Student: What surface does this minibinder cover on its target, the flavin reductase like domain-containing protein from Bradyrhizobium?

Target: MRKLASSVVVITACSEGQKNGLTATSMCSLSTDPQSILICVNKDASATEIILQSRCFAVNVLAEHQQEIATLFSRPKLAPEQRFSGACWHELKSGAPILADALASLDCEVATHFLYGTHYVFIGRVLAMQSLEGLGLLYCNGQYRQLKESA

Starting binder: GDEDVVVVISERIAEQLVQPAEDYNNADGEDAEEAFEKFLEKAAALMEGDEDVSEEGAESLFELIERLMESAQ

Predicted complex (target, then binder):
Amino acid sequence: MRKLASSVVVITACSEGQKNGLTATSMCSLSTDPQSILICVNKDASATEIILQSRCFAVNVLAEHQQEIATLFSRPKLAPEQRFSGACWHELKSGAPILADALASLDCEVATHFLYGTHYVFIGRVLAMQSLEGLGLLYCNGQYRQLKESA
Amino acid sequence: GDEDVVVVISERIAEQLVQPAEDYNNADGEDAEEAFEKFLEKAAALMEGDEDVSEEGAESLFELIERLMESAQ
């Protein structure tokens, strides 16, 4: 009952040329200033070890038409090159992969982290960001969705 | 995947959560459980007492808390 539509993001990281990422959700809009990011990610997720090693991560907020990217980063055991090959990626400050046409991207360094149960919590400080105009990809009740335009 | 969550918080709140997180990291056994409860209590108090916290931010942190409590079961 309390499931609300969530923004879809891809969390990415890179350490010594090894990159990966995972799909996650965000319940709040990403305003620009001042911002810190807390991510809660499964300890066994493909990007988690890379975040631990690099002490950095990026959050890439997907635009409404980027569901295919979300799917690739949510599939278990997909090779990194298969996940990244369908889009253009660059860097801002930390070396974490930044999706070139994401609705927004926040490039972060880890201030601290801990493991509780099956999940790591990382608290990150935003180093750099980019944004574009547009609408975000949403996730609600197990389905990807878009905002409906008014007539 | 669908169990992973991003929460945006103010820098002020994030800075105040660093020490409780470090206290948890440095604790063992029963002390670790107590330190974790203190982390959750501080996070909840900061969100409830801060007028700069949006309704969306508060809901996101509540979801994180529920998530972490479930992962410990």

Tutor: Mostly beta strands. The binder's strand pairs with target T25, S36, L38 and C40, while its helices gather around target F114 and Y116. Every structure and ranking here comes from computation, with no affinity measured.

Student: What happens with A21H+F62D in the binder?

Tutor: It ranks far lower than the start, our current lead. A21 in helix 1 rests on target F114, while F62 in helix 3 has no lasting target contact. Histidine may crowd the interface, or aspartate may disturb the binder's fold, but no reliable pose emerges to settle it.

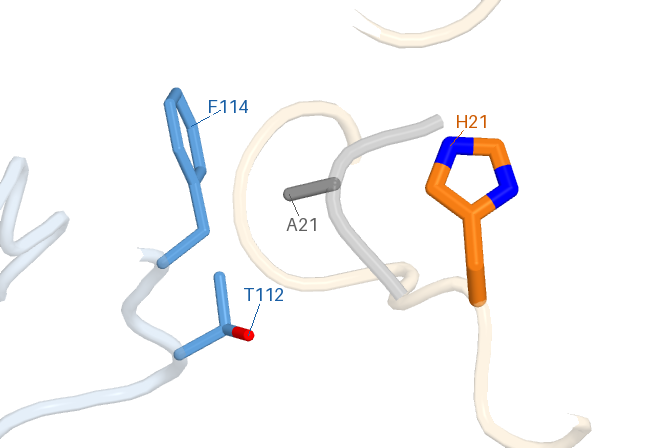
A21H overlaid on the earlier pose near target T112 and F114, with the old side chain gray, the new one orange and target residues blue. Each close-up shows one of several predicted models, with close polar atoms joined by dashes; the text goes by what most predictions agree on, which may be fewer bonds.

Student: And the shorter acid, E56D?

Tutor: It ranks about level, so the current lead stays. E56 in helix 3 hydrogen-bonds to target S29, whereas aspartate only grazes target C28 and S29. That bond seems dispensable, or is offset by a new one from binder V6 to target S26.

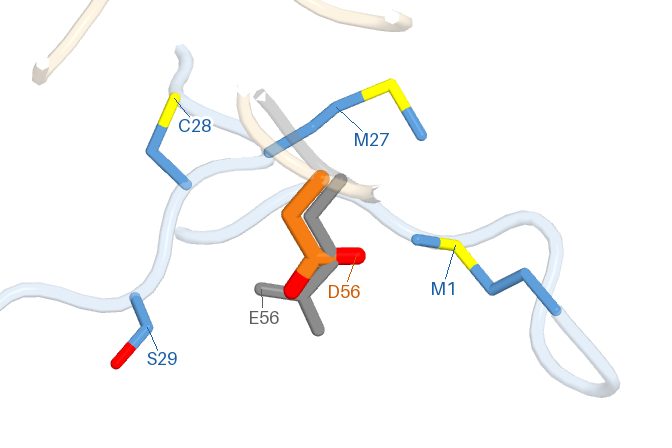
E56D beside target M27, C28 and S29.

Student: What about S60K+L68A in helix 3?

Tutor: The ranking hardly moves, and neither change is kept. Position 60 gives up a faint touch on target M27 and C28, and alanine loses leucine's packing against target C40, Y116 and V121. Binder L61 and M69 now reach target L38 and Y116, respectively, which may compensate.

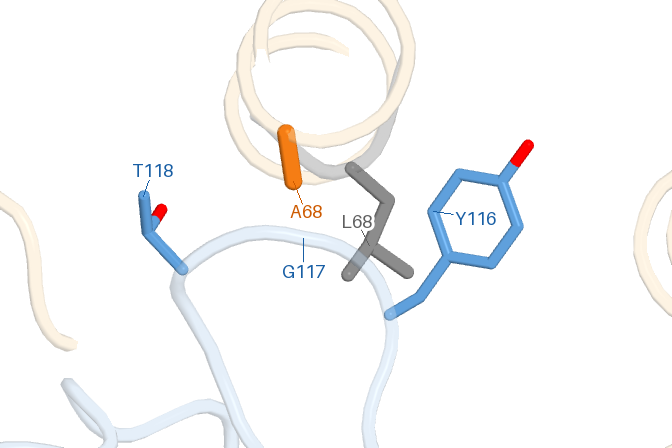
L68A near target Y116, G117 and T118, with the old binder overlaid on the new pose.

Student: What does reversing a charge with E3R do?

Tutor: It performs about the same in silico and is set aside. E3, in the opening loop, only brushes target H119, and arginine finds no steady partner. Binder G1 also loses its backbone bond to target T23.

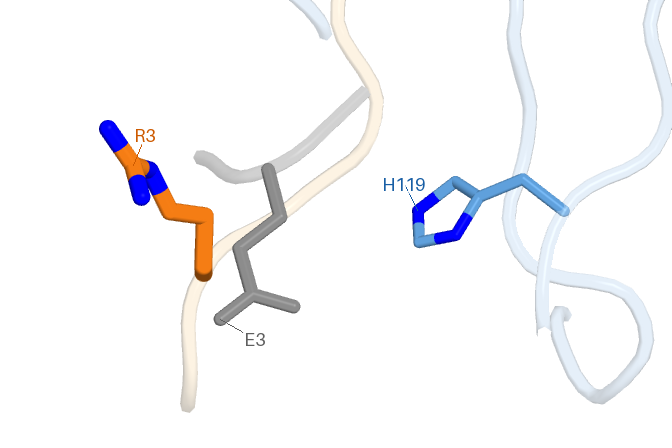
E3R beside target H119.

Student: How does L17R+F36Y fare?

Tutor: It is a far poorer predicted binder, with no dependable placement. In the current lead, L17 in helix 1 skims target I123, and F36 in helix 2 lies against target F114 and Y116. A charge or hydroxyl may be costly in these greasy surroundings, though neither is tested alone.

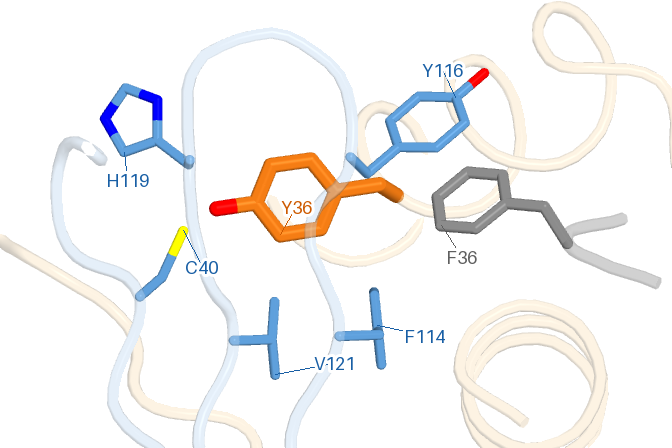
F36Y overlaid on the earlier pose, near target F114, Y116 and V121.

Student: And Y24F+L68F?

Tutor: This design ranks lower. Position 24 in helix 1 still meets target F114 and Y116, but without its hydroxyl loses the hydrogen bond to the target's L115 backbone. F68 retains target C40 and V121 but leaves Y116, and binder S71 loses its bond to that residue too. Either change could be responsible.

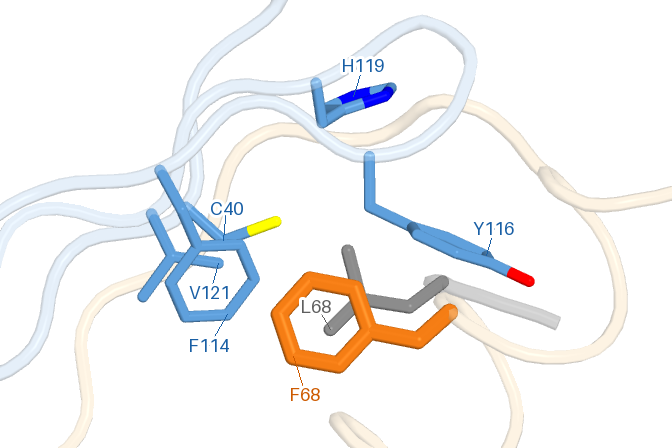
L68F among target C40, F114, Y116 and V121.

Student: What comes of A21I+F39Y?

Tutor: It underperforms the current lead in silico. Both positions keep touching target F114, from helices 1 and 2, and isoleucine adds target T112 and I123. Elsewhere some contacts form, but binder I9 leaves target L38 and binder E11 loses its salt bridge to target R125. The added bulk may shift how the binder sits.

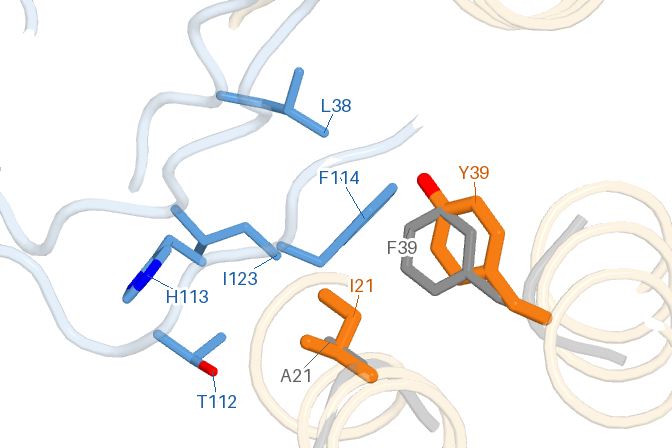
A21I+F39Y with target T112, F114 and I123.

Student: What about E22K+L68E?

Tutor: It is predicted to destabilize the complex greatly, leaving no trustworthy pose. E22 in helix 1 scarcely reaches target T112, but L68 sits against target C40, Y116 and V121. Since alanine was tolerated there alongside S60K, burying a charge is a likelier problem than losing leucine, although the lysine may contribute.

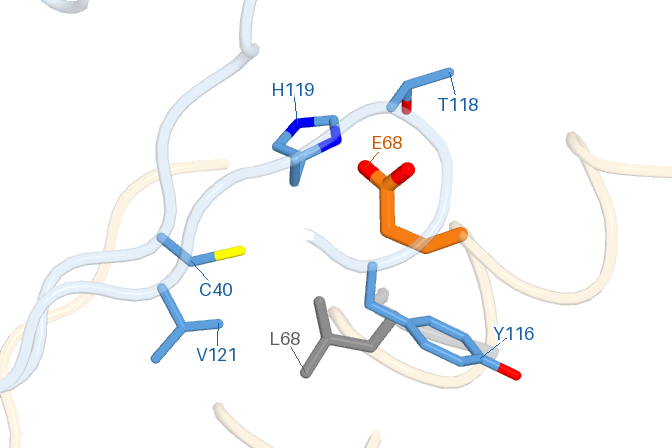
L68E overlaid on the earlier pose, near target C40, Y116 and V121.

Student: And F36L+F39Y in helix 2?

Tutor: It ranks far lower, and the binder cannot be placed with confidence. Both original rings contact target F114, and F36 also meets target Y116. Removing one ring and making the other more polar plausibly disrupts this aromatic cluster.

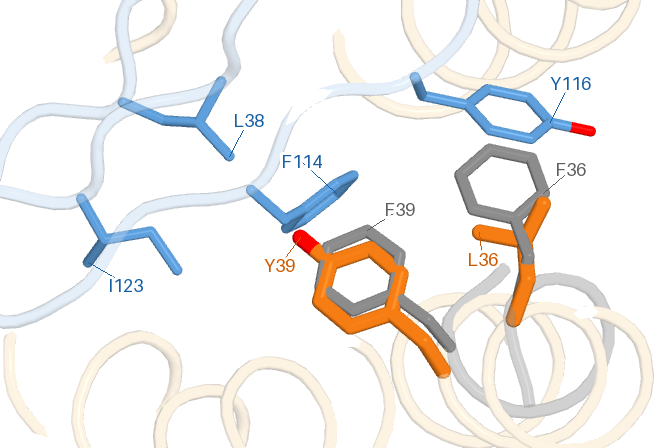
F36L+F39Y near target L38, F114, Y116 and I123.

Student: How does G1I+D4N do?

Tutor: It is a better predicted binder and becomes the current lead. In the opening loop, glycine offered a backbone bond to target T23; isoleucine instead lies against target T23, T25, Y139 and Y144. Asparagine preserves aspartate's packing on target L22, A24 and V41 and adds a hydrogen bond to the target's T23 backbone. Extra nonpolar contact or a neutral residue in this snug spot could each help.

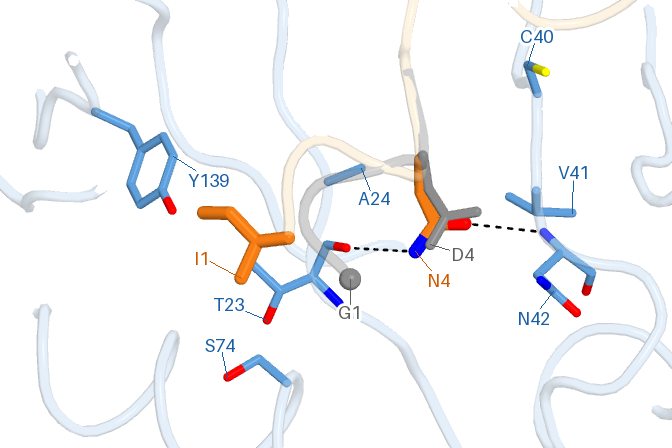
G1I+D4N with target T23, A24, V41, N42 and Y139.

Student: What does V5I+S71N do on that background?

Tutor: It underperforms in silico. Strand position 5 keeps its backbone bond to target C40 and adds packing there. In helix 3, S71 bonded to the target backbone at Y116 and T118, whereas asparagine bonds to target T118 and H119. Serine may fit this turn better, but the changes are not separated.

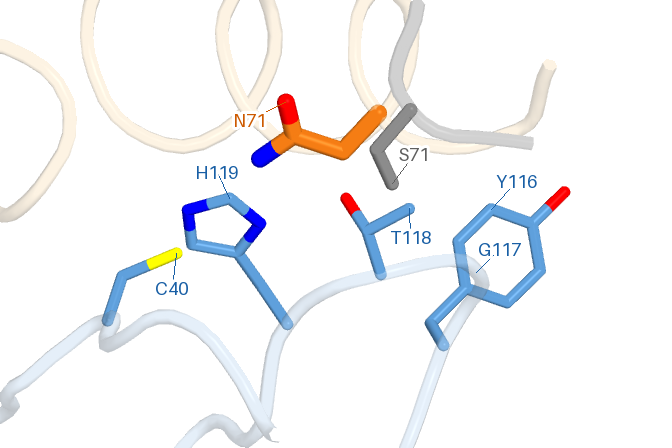
S71N beside target Y116, G117, T118 and H119.

Student: And A72L alone?

Tutor: That ranks lower. Either residue, at the end of helix 3, touches target Y116, so leucine gains no new partner. Distant contacts disappear, including binder V8 with target L30 and binder E22 with target T112, suggesting that the larger side chain nudges the binder out of position.

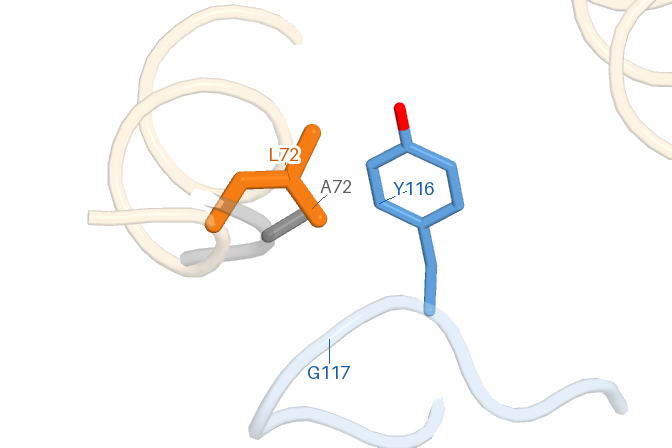
A72L beside target Y116 and G117.

Student: What about L17K+Y24F?

Tutor: It is a much poorer predicted binder, without a credible pose. Y24F removes the hydroxyl that bonds to target L115, and lysine puts a charge near target I123. Both designs with a positive residue at 17 fare very badly, so L17 may support the binder's core, though each carries a second change.

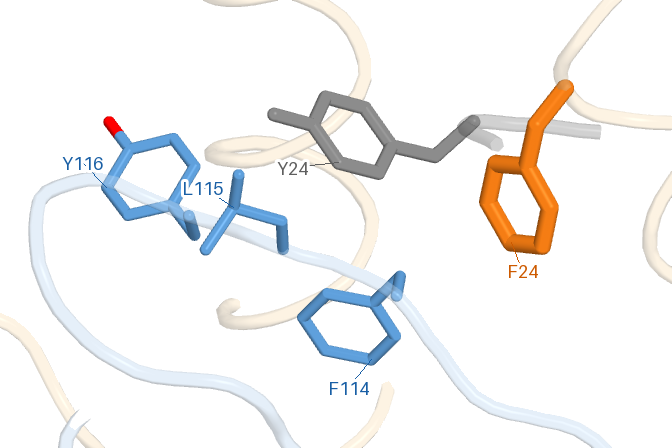
Y24F overlaid on the earlier pose, near target F114, L115 and Y116.

Student: How does V5A+R67E compare?

Tutor: It is predicted to destabilize the complex. Alanine keeps the strand's backbone bond to target C40, while position 67 in helix 3 loses its slight touch on that residue. These local differences explain little, but the opening loop also suffers: binder I1 leaves target Y144, and binder E3 leaves target N42.

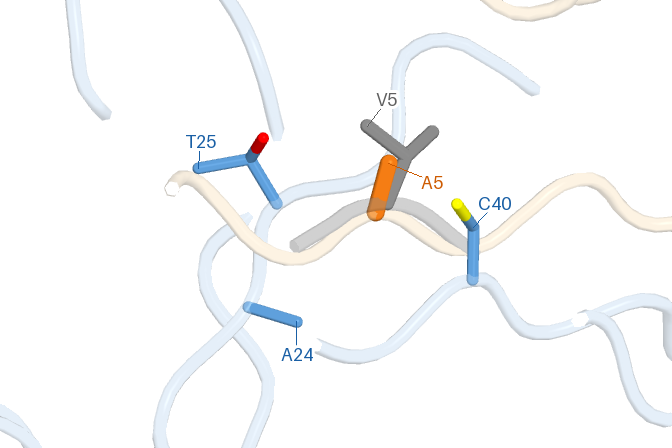
V5A near target A24, T25 and C40.

Student: And V8F in the strand?

Tutor: It outperforms the current lead in silico and takes its place. Valine contacted target C28, L30, Q35 and I37; phenylalanine trades Q35 for target P34 and V59. The ring probably fills this hydrophobic pocket more completely. Binder E11 and E56 also gain hydrogen bonds to target Q35 and S29, respectively.

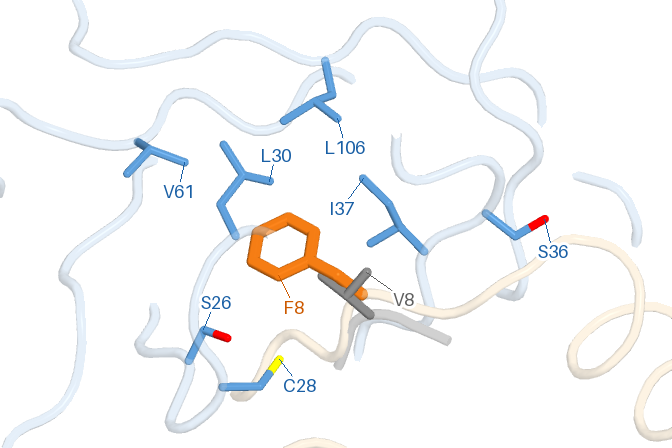
V8F among target C28, L30, I37 and V61.

Student: What happens with E3Q+R67M?

Tutor: The ranking is essentially unchanged, so neither is carried forward. Glutamine preserves the loop's hydrogen bonds to target N42 and H119, and methionine rests against target C40 and H119, as arginine does in the current lead. Neither charge appears essential.

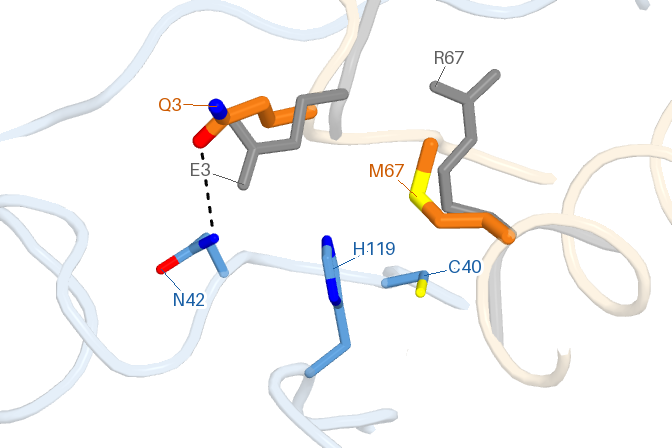
E3Q+R67M with target C40, N42 and H119.

Student: And D2I+F39W?

Tutor: It ranks higher and becomes the current lead. D2 touched target Y139, whereas isoleucine spreads across target T23, A24, T25, Y139 and Y144 and makes a backbone hydrogen bond to Y139. It largely takes over the patch held by binder I1. Tryptophan keeps helix 2 against target F114. The contacts point toward the loop, but either change could supply the gain.

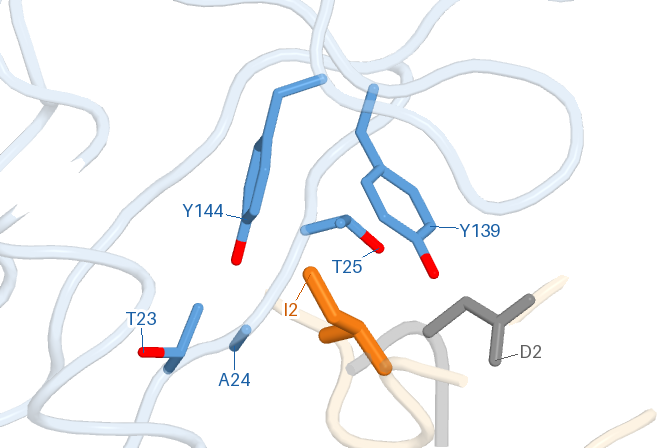
D2I with target T23, A24, T25, Y139 and Y144.

Student: Which design is best overall?

Tutor: The one carrying G1I+D2I+D4N+V8F+F39W. It is a far better predicted binder than the start, with a confidently modelled interface.

Its sequence: IIENVVVFISERIAEQLVQPAEDYNNADGEDAEEAFEKWLEKAAALMEGDEDVSEEGAESLFELIERLMESAQ

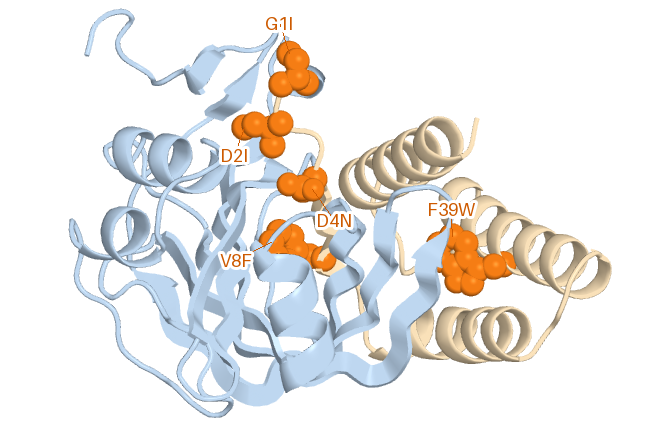
The whole final complex, with the target pale blue, the binder pale orange and side chains that differ from the start as orange spheres.

Student: So what does this target want from a binder?

Tutor: The predictions favor a strand at binder positions 5 to 9 that pairs with the target's backbone, with a large hydrophobic ring at 8, the only gain traced to a single change. Ahead of it, they favor a nonpolar residue at 1 or 2 against target Y139 and Y144, and a neutral hydrogen-bonding residue at 4.

Around target F114 and Y116, they favor binder aromatics Y24, F36 and W39, with small residues at 21, 71 and 72. Binder positions 3 and 56 look more forgiving. Avoid extra bulk at 72 and, with less certainty because these changes come in pairs, charges at 17, 62 or 68, larger residues at 21, tyrosine at 36 or 39, and losing the hydroxyl at 24.